Client: The target is a bacterial DUF2071 domain-containing protein, with this sequence: MGEHIDSKITRWDDSHRQWPLPHLPWTMKQTWNDLLFAHYPIKLEVLRRLVPDVLAIDSFNDMGWIGVVPFHMTGIRLRGLPPLPGTNRFPELNVRTYVTIDGKPGIYFFSLDATNLLAIKTAKIFYHLPYLYADIVVKHNGPTVEYESRRLSDDNSKLLCSYWPISEPFHAAKGTFDEWMSERYCLYTLNKRGVPLRCDILHQPWMLQHAEAEISHNTILSNQGIQVESAQPILHFSKKIEVRMWPLVHAID

The starting design is a 63-residue minibinder: GVRLAMSEEDFERILRNYEDEFGEEARREAIEVFEFFSSLGFEVAPLRTNDPNALYPVEFRLA

Predicted structure:
């Protein structure tokens, strides 16, 4: 028996997480592709009014940060099932910020826009995340990703942009903004009574690149009442990352 | 209907707890999702767990 090989194959590499994975099986896996991180600084007092009071806002350099993150998913499947045609790939656009409960830094989503109605309903049921239905078209022109999104419930909520990497891949250095915004290992949401819930996740450390973008139209933030301090974001690209998600739990025991 | 790999009593308890957590509309949407996956030949089974905070103690299995 190949016990050394079996040990390496069966062991989860989670040594980079700040806390252990829950004693639960993972429930969903996804691959996120051609992802842009566009981070906008926001005053902490403004962000405080946008984020539920029970969630402690994370700051970097005495500012809050809003991430606008276009990408597309592939390889979506629930544990124990094969990927289901028609639901296993689609583009997504996230608007997020960064919060911590009980020493577990994570991500709070203002919205997740997606094109697949069944996938939206399923994700809402399992993770109670704020998914919205959108028309999203993604095209590639060499290394350039052309991305167009329009939220169907709100004709004025649009993102039209092109983006591309401009550096070789790298891992974020410890203590930097790049690590702070990307090395997050849980998602937060609320139940109907405003009680915080946590979804633990596992991915390898991000492989980032510096990026450039031409953002020709963006009303996603203003239409959500999010007033940022600068129209010029900090940009990163990531070609591909695999993510596993754990069952939703109460964030405070 | 929903195909179950658990007792109807256990399933109703799970739905009740879910409704208490997320509300009646969320419960109705959950049943729609379960029915859709049942129509594809999957069944709703208990997610075995030792964590008392687990909020969603079900998974789909191919029947």
């Amino acid at each position: 028996m190949g016990e050394h090989i079996d040990s390496k194959i069966t062991r989860w590499d989670d040594s980079h997480r700040q806390w252990p994975l829950p004693h639960l099986p993972w429930t969903m896996k996804q691959t996120w592709n051609d992802l842009l991180f566009a981070h906008y600084p926001i005053k902490l007092e403004v962000l405080r009014r946008l984020v539920p009071d029970v969630l402690a806002i994370d700051s970097f350099n005495d500012m809050g940060w809003i991430g606008v993150v276009p990408f597309h998913m592939t390889g979506i499947r629930l544990r124990g099932l094969p990927p289901l045609p028609g639901t296993n790939r689609f583009p997504e656009l996230n608007v997020r910020t960064y919060v911590t409960i009980d020493g577990k830094p994570g991500i709070y989503f203002f919205s997740l826009d997606a094109t697949n109605l069944l996938a939206i309903k399923t994700a809402k049921i399992f993770y109670h995340l704020p998914y919205l239905y959108a028309d999203i078209v993604v095209k590639h022109n060499g290394p350039t990703v052309e991305y167009e999104s329009r939220r169907l419930s709100d004709d004025n909520s649009k993102l039209l942009c092109s983006y591309w990497p401009i550096s070789e891949p790298f891992h974020a250095a410890k203590g930097t903004f790049d690590e702070w915004m990307s090395e997050r290992y849980c998602l937060y949401t609320l139940n109907k009574r405003g009680v915080p819930l946590r979804c633990d996740i596992l991915h390898q450390p991000w492989m980032l690149q510096h990026a450039e973008a031409e953002i020709s139209h963006n009303t996603i933030l203003s239409n959500q009442g999010i007033q940022v301090e600068s129209a010029q974001p900090i940009l990163h690209f990531s070609k591909k990352i695999e993510v596993r998600m754990w069952p939703l739990v109460h964030a405070i025991d | 209907g929903v195909r179950l790999a658990m007792s109807e009593e256990d399933f109703e308890r799970i739905l009740r707890n879910y409704e208490d957590e997320f509300g009646e509309e969320a419960r109705r949407e959950a049943i729609e999702v379960f029915e859709f996956f049942s129509s594809l030949g999957f069944e709703v089974a208990p997610l075995r767990t030792n964590d008392p905070n687990a909020l969603y103690p079900v998974e789909f299995r191919l029947a």

Where do they meet?

Consultant: The site includes a helical stretch of the target bearing Lys121, Ile125 and Phe126, and a loop with the hydrophobic Leu78, Leu81 and Leu84. The binder's first helix reaches a polar patch around target Asn191, while a binder loop lies against target Leu24 and the run from Pro247 to His250. All structures here, and all verdicts on whether binding rises, falls or holds, are computed rather than measured.

Client: What does mutating binder Phe42 to Ile do?

Consultant: Predicted binding is greatly improved, so this becomes the baseline, the best design so far, on which the next round builds. In the first strand, Phe42 rests on target Leu81 and Leu84, whereas Ile keeps only Leu81. Binder Phe37 now reaches target Leu78 and binder Leu62 meets Leu81, although binder Leu47 leaves target Pro247. The smaller side chain may let its neighbours settle against the leucine-rich loop.

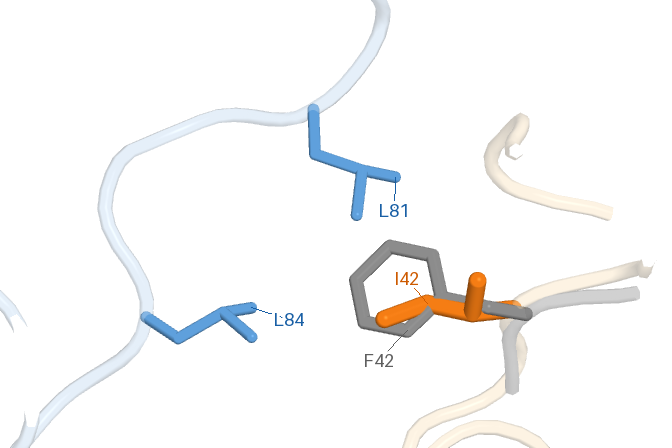
Phe42 to Ile, with the old side chain in gray, the new one in orange, and target Leu81 and Leu84 in blue. Each close-up shows one of several predicted models, with close polar atoms joined by dashes; the text follows the consensus of the predictions, so the two can differ.

Client: And Arg61 to Val, in the binder's second strand?

Consultant: Predicted binding is essentially unchanged, and the baseline stays. Arg only grazes target Gly80 and Leu81, and Val only grazes Leu81, so there seems little at stake.

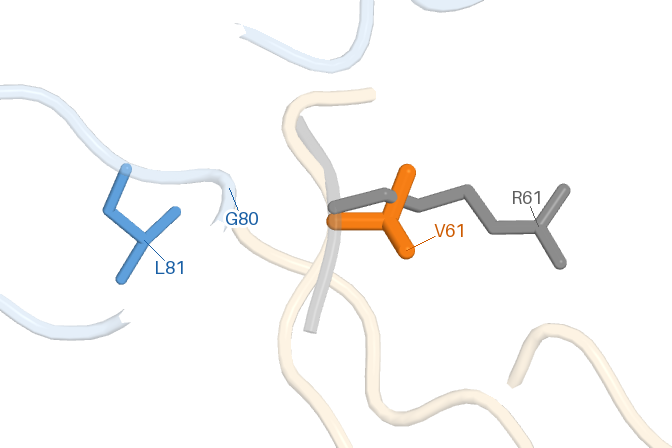
Arg61 to Val, beside target Gly80 and Leu81.

Client: What about Leu55 to Ser in the binder loop?

Consultant: Expected affinity is about the same, so Leu stays. Ser gives up packing against target Leu197, Leu248, Val249 and His250 but keeps the backbone hydrogen bond to Leu248. It adds a side-chain bond to that backbone, and binder Asn53 gains hydrogen bonds with His250. These polar contacts may offset the lost hydrophobic ones.

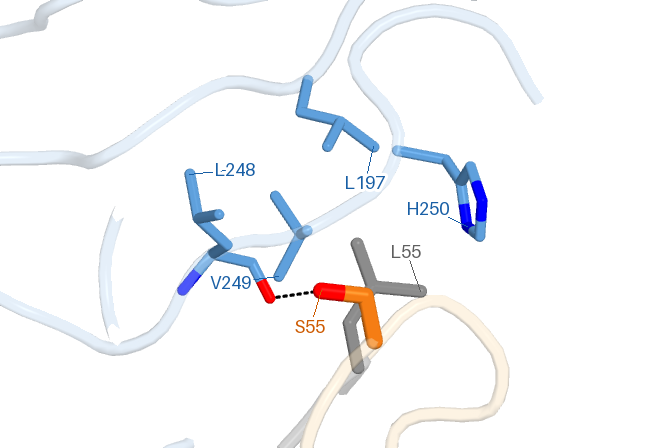
Leu55 to Ser, with target Leu197, Leu248, Val249 and His250.

Client: How does the adjacent Tyr56 to Ile fare?

Consultant: It is expected to enhance affinity and is carried forward. Tyr touches target Ile125 and Phe126, and Ile only Phe126. Binder Val58 now also meets Phe126 and binder Ile42 reaches target Leu84, while binder Glu32 loses its salt bridge to target Lys121. A compact side chain plausibly lets the surrounding surface fit better.

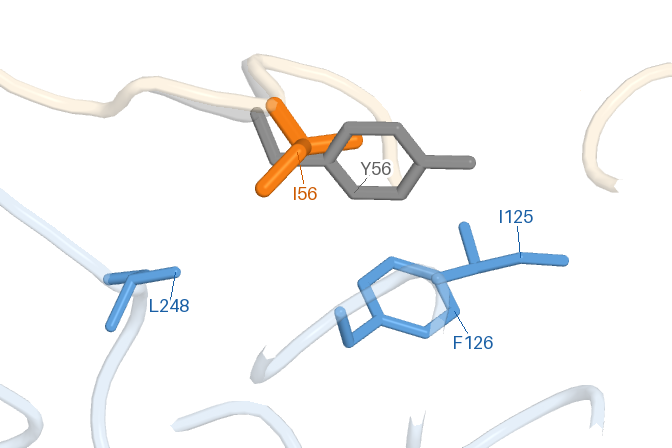
Tyr56 to Ile, near target Ile125, Phe126 and Leu248.

Client: In the same loop, what comes of Ala54 to Val?

Consultant: Predicted binding is improved, and Val54 joins the baseline. Both residues lie against target Leu24, but Val offers more hydrophobic surface, which may explain the gain. Binder Asn53 also forms a backbone hydrogen bond with target His250, though some packing lapses, including binder Asp51 against Leu24.

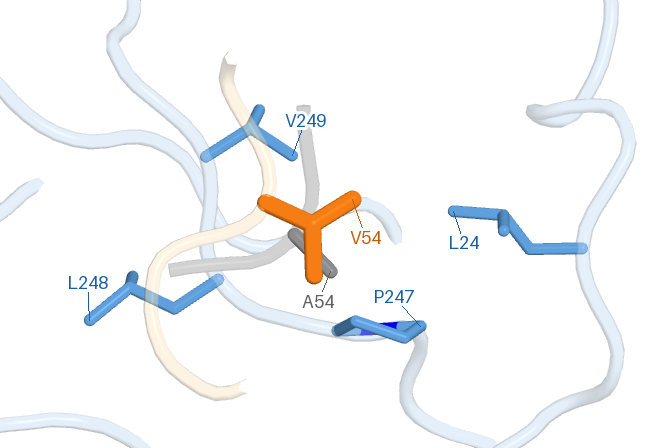
Ala54 to Val, with target Leu24, Pro247, Leu248 and Val249.

Client: The next round combines Tyr18 to Trp, Asp20 to Asn and Glu21 to Leu in the binder's first helix. What happens?

Consultant: Together they reduce predicted binding, and none is kept. Trp still leans on target Ile125 but lacks Tyr's hydrogen bond to its backbone. Asn20 loses the backbone hydrogen bond to target Arg193. Leu21 retains the backbone pairing with target Lys192 but cannot replace Glu's bonds to target Asn191 and His250. Lost hydrogen bonding is a likely cause, though no single mutation can be blamed.

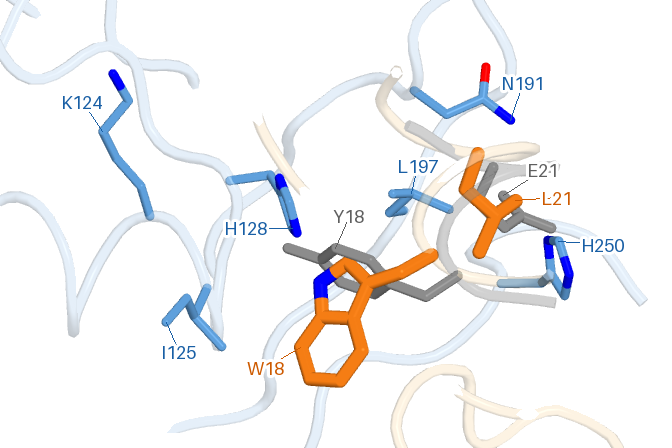
Glu21 to Leu and Tyr18 to Trp, with target residues including Ile125, Asn191 and His250.

Client: What if binder Ile56 goes back to Tyr?

Consultant: That is expected to reduce affinity, so Ile remains. Tyr regains target Ile125 alongside Phe126, yet the comparison again favors Ile. Touching more of the target evidently need not mean fitting it better.

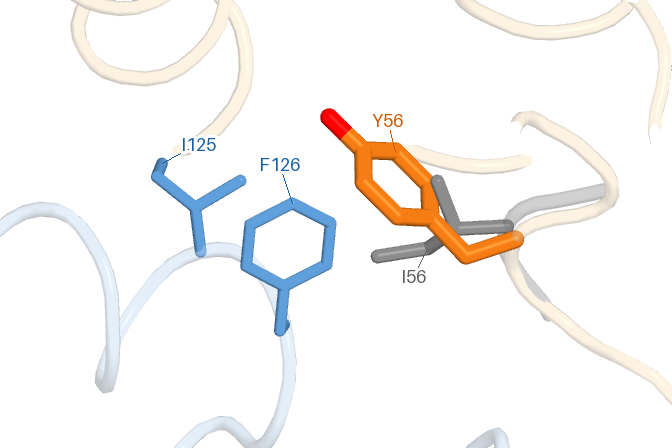
Ile56 to Tyr, against target Ile125 and Phe126.

Client: And Phe22 to Asn, in the binder's first helix?

Consultant: Predicted binding is reduced, and Phe is retained. Its ring spans target His128, Asn191 and Leu197, while Asn contacts only His128, with a hydrogen bond. Among other changes, binder Glu21 loses its backbone bond to target Lys192. Asn may be too short to cover this patch.

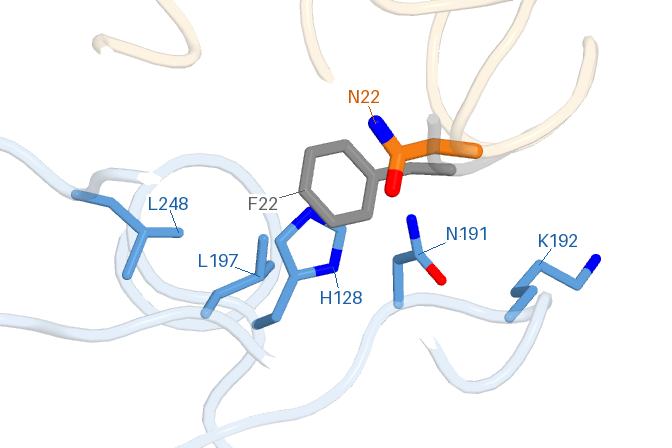
Phe22 to Asn, with target His128, Asn191, Lys192 and Leu197.

Client: What does Glu32 to Leu do in the binder's second helix?

Consultant: Modelled affinity hardly moves, and the baseline stands. Glu32 by now only brushes target Lys121, and Leu finds no lasting partner. Binder Glu29 forms a salt bridge with Lys121, while binder Val54 slips off target Leu24. Position 32 appears peripheral.

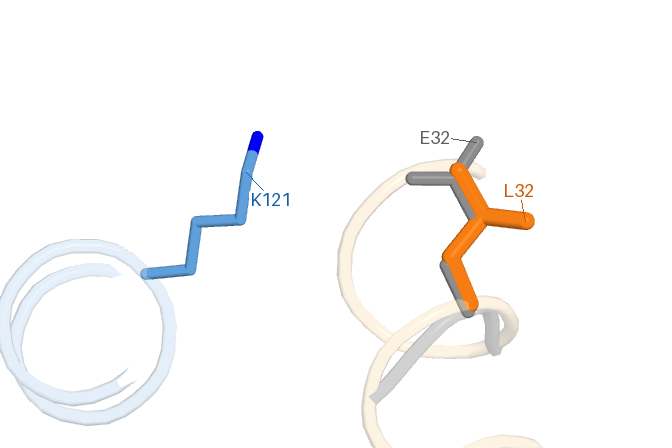
Glu32 to Leu, near target Lys121.

Client: How about binder Ile42 to Phe, Asn53 to Phe and Val54 to Tyr together?

Consultant: Predicted binding is sharply reduced, and the set is dropped. Phe42 touches target Leu81 and Pro82. Phe53 trades the backbone bond with target His250 for contact with Val249, and Tyr54 meets target Pro247 as well as Leu24. Binder Leu47, Leu55 and Leu62 each lose a contact, so the rings may crowd the interface. Phe42 has already fared much worse than Ile alone, but its share here is unknown.

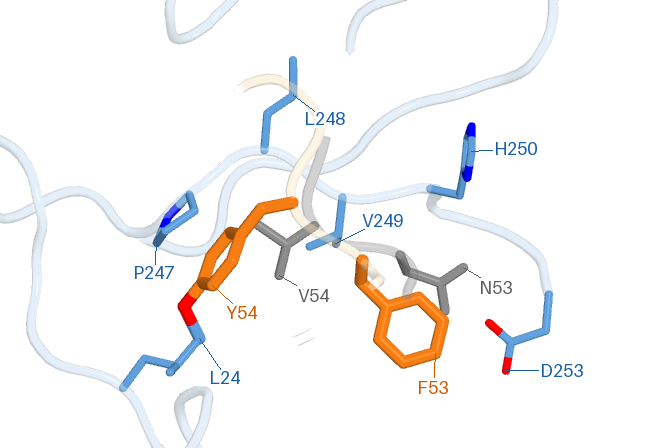
Asn53 to Phe and Val54 to Tyr, with target residues including Leu24, Pro247, Val249 and His250.

Client: And binder Val33 to Leu, Leu55 to Ile and Phe60 to Leu together?

Consultant: The combination is expected to enhance affinity, and all three enter the baseline. In the second helix, Leu33 keeps target Lys121 and Ile125 and adds Thr122. Ile55 preserves Leu's contacts. In the second strand, Leu60 holds target Leu81 and Phe126 but releases Leu78, as does binder Phe37, while binder Leu47 regains target Pro247. The longer reach at 33 could help, but this round cannot assign credit.

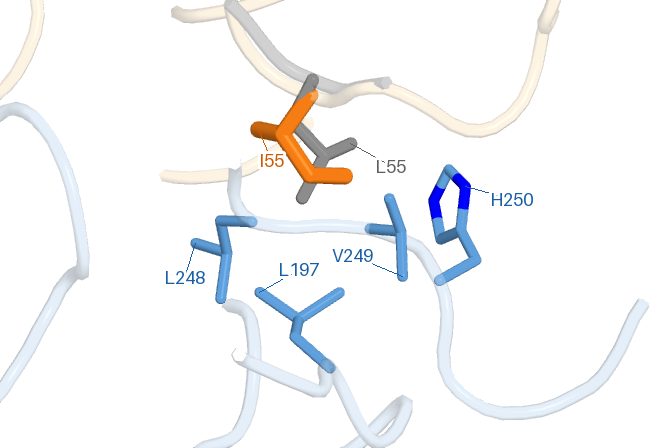
Leu55 to Ile, with target Leu197, Leu248, Val249 and His250.

Client: What is the result of binder Phe22 to Gln?

Consultant: Predicted binding is about level, so Phe stays. Gln hydrogen-bonds to target His128 and still lies against Asn191, though not Leu197. Its extra length may be why it is tolerated where Asn is not, although the baselines differ.

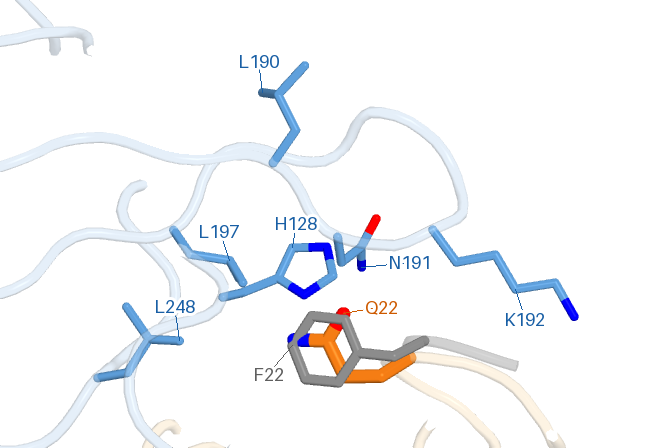
Phe22 to Gln, with target residues including His128, Asn191 and Leu197.

Client: And Val58 to Ser, in the binder's second strand?

Consultant: Expected affinity falls steeply, and Val is kept. In this baseline Val only skims target Phe126, and Ser has no stable contact, so direct contacts do not explain the size of the loss. The binder shifts on the target, and its Leu47 leaves target Pro247. Branched, hydrophobic Val suits a strand and may support the shape of the binding face.

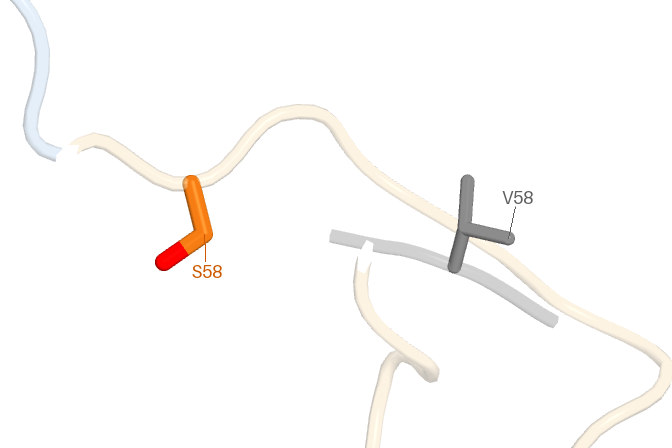
Val58 to Ser, with the old binder laid onto the new pose and no target residue near enough to draw.

Client: What about Phe37 to Ser, in the binder's second helix?

Consultant: It leaves predicted binding much the same and is not adopted. The contact with target Leu84 disappears, but binder Leu60 picks up target Leu78 and binder Val58 meets target Phe126. Such rearrangements may compensate.

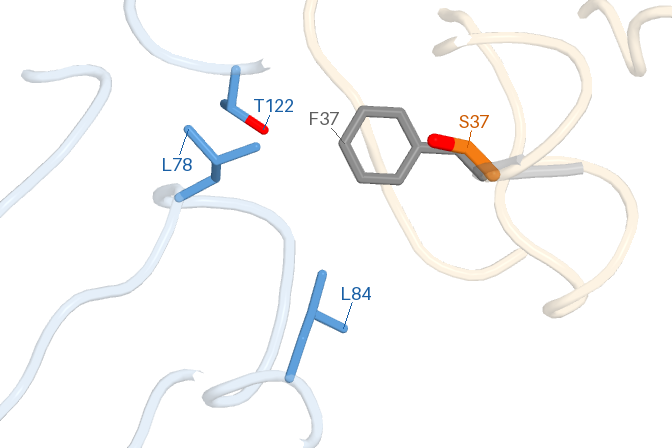
Phe37 to Ser, with target Leu78, Leu84 and Thr122.

Client: How does the binder fare with Val54 to Tyr, Glu59 to Trp and Leu62 to Arg?

Consultant: Predicted binding is greatly reduced, so the baseline holds. Tyr54 leaves target Leu24 and hydrogen-bonds to the backbone of Leu248. Trp59 exchanges the salt bridge with target Arg79 for packing against Leu78, Leu81 and Phe126, and Arg62 loses hold of target Leu81. The new contacts apparently cannot repay the losses, though the mutations' effects are not separable.

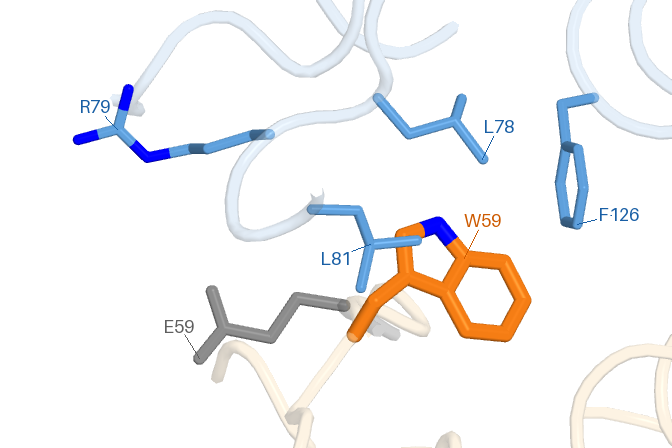
Glu59 to Trp, with the old binder laid onto the new pose beside target Leu78, Arg79, Leu81 and Phe126.

Client: What does Leu40 to Phe do, in the binder's second helix?

Consultant: No real change in affinity is predicted, and Leu remains. Leu touches target Pro85 while Phe makes no persistent contact, suggesting that this contact contributes little.

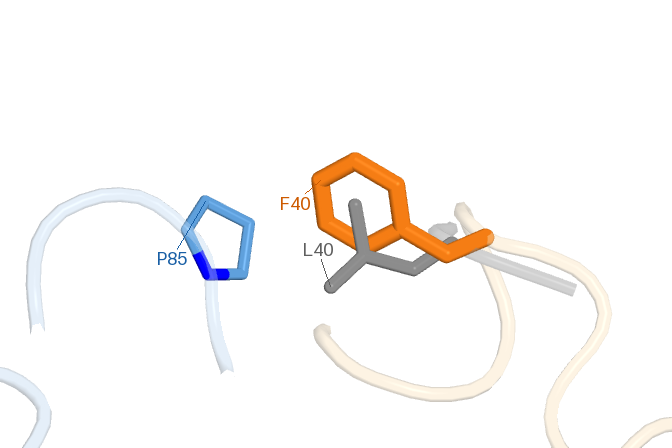
Leu40 to Phe, near target Pro85.

Client: And Glu19 to Asp, in the binder's first helix?

Consultant: Computed binding is effectively unchanged, so Glu stays. Glu makes only glancing contact with target Lys192, while Asp hydrogen-bonds to it through the backbone. The charge is preserved, and the bond seems to add little.

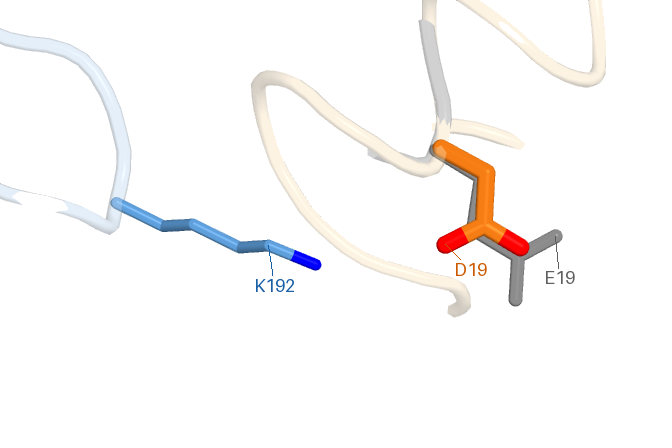
Glu19 to Asp, beside target Lys192.

Client: Which design ranks best overall?

Consultant: The one carrying Val33 to Leu, Phe42 to Ile, Ala54 to Val, Leu55 to Ile, Tyr56 to Ile and Phe60 to Leu. Its predicted binding is far better than the start's, and its interface is modelled with confidence. Its sequence is: GVRLAMSEEDFERILRNYEDEFGEEARREAIELFEFFSSLGIEVAPLRTNDPNVIIPVELRLA

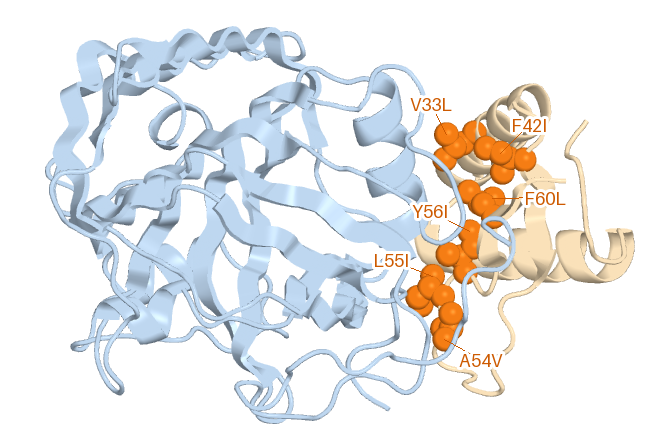
The whole final complex, with the target in pale blue, the binder in pale orange, and side chains that differ from the start as orange spheres.

Client: So what does this target want from a binder?

Consultant: The predictions favor medium-sized aliphatic side chains against its hydrophobic patches: binder Ile42 on target Leu81, Ile56 on target Phe126 and Val54 on target Leu24. Binder Leu33, Ile55 and Leu60 are favored as a group, and Val58 is strongly preferred to Ser despite scarcely meeting the target.

They also favor keeping the polar contacts, though that evidence comes from combined mutations: binder Tyr18 to the backbone of target Ile125, Glu21 to target Asn191 and His250, and Glu59 to target Arg79. Binder position 22 appears to need the reach of Phe or Gln to span target His128 and Asn191, while positions 19, 32, 37, 40 and 61 tolerate the substitutions tried, and 55 accepts Ser.

The predictions argue against Phe at 42, Tyr at 56, Asn at 22 and Ser at 58, and against combinations that put bulky rings at 53 and 54 or trade hydrogen bonds and salt bridges for hydrophobic bulk.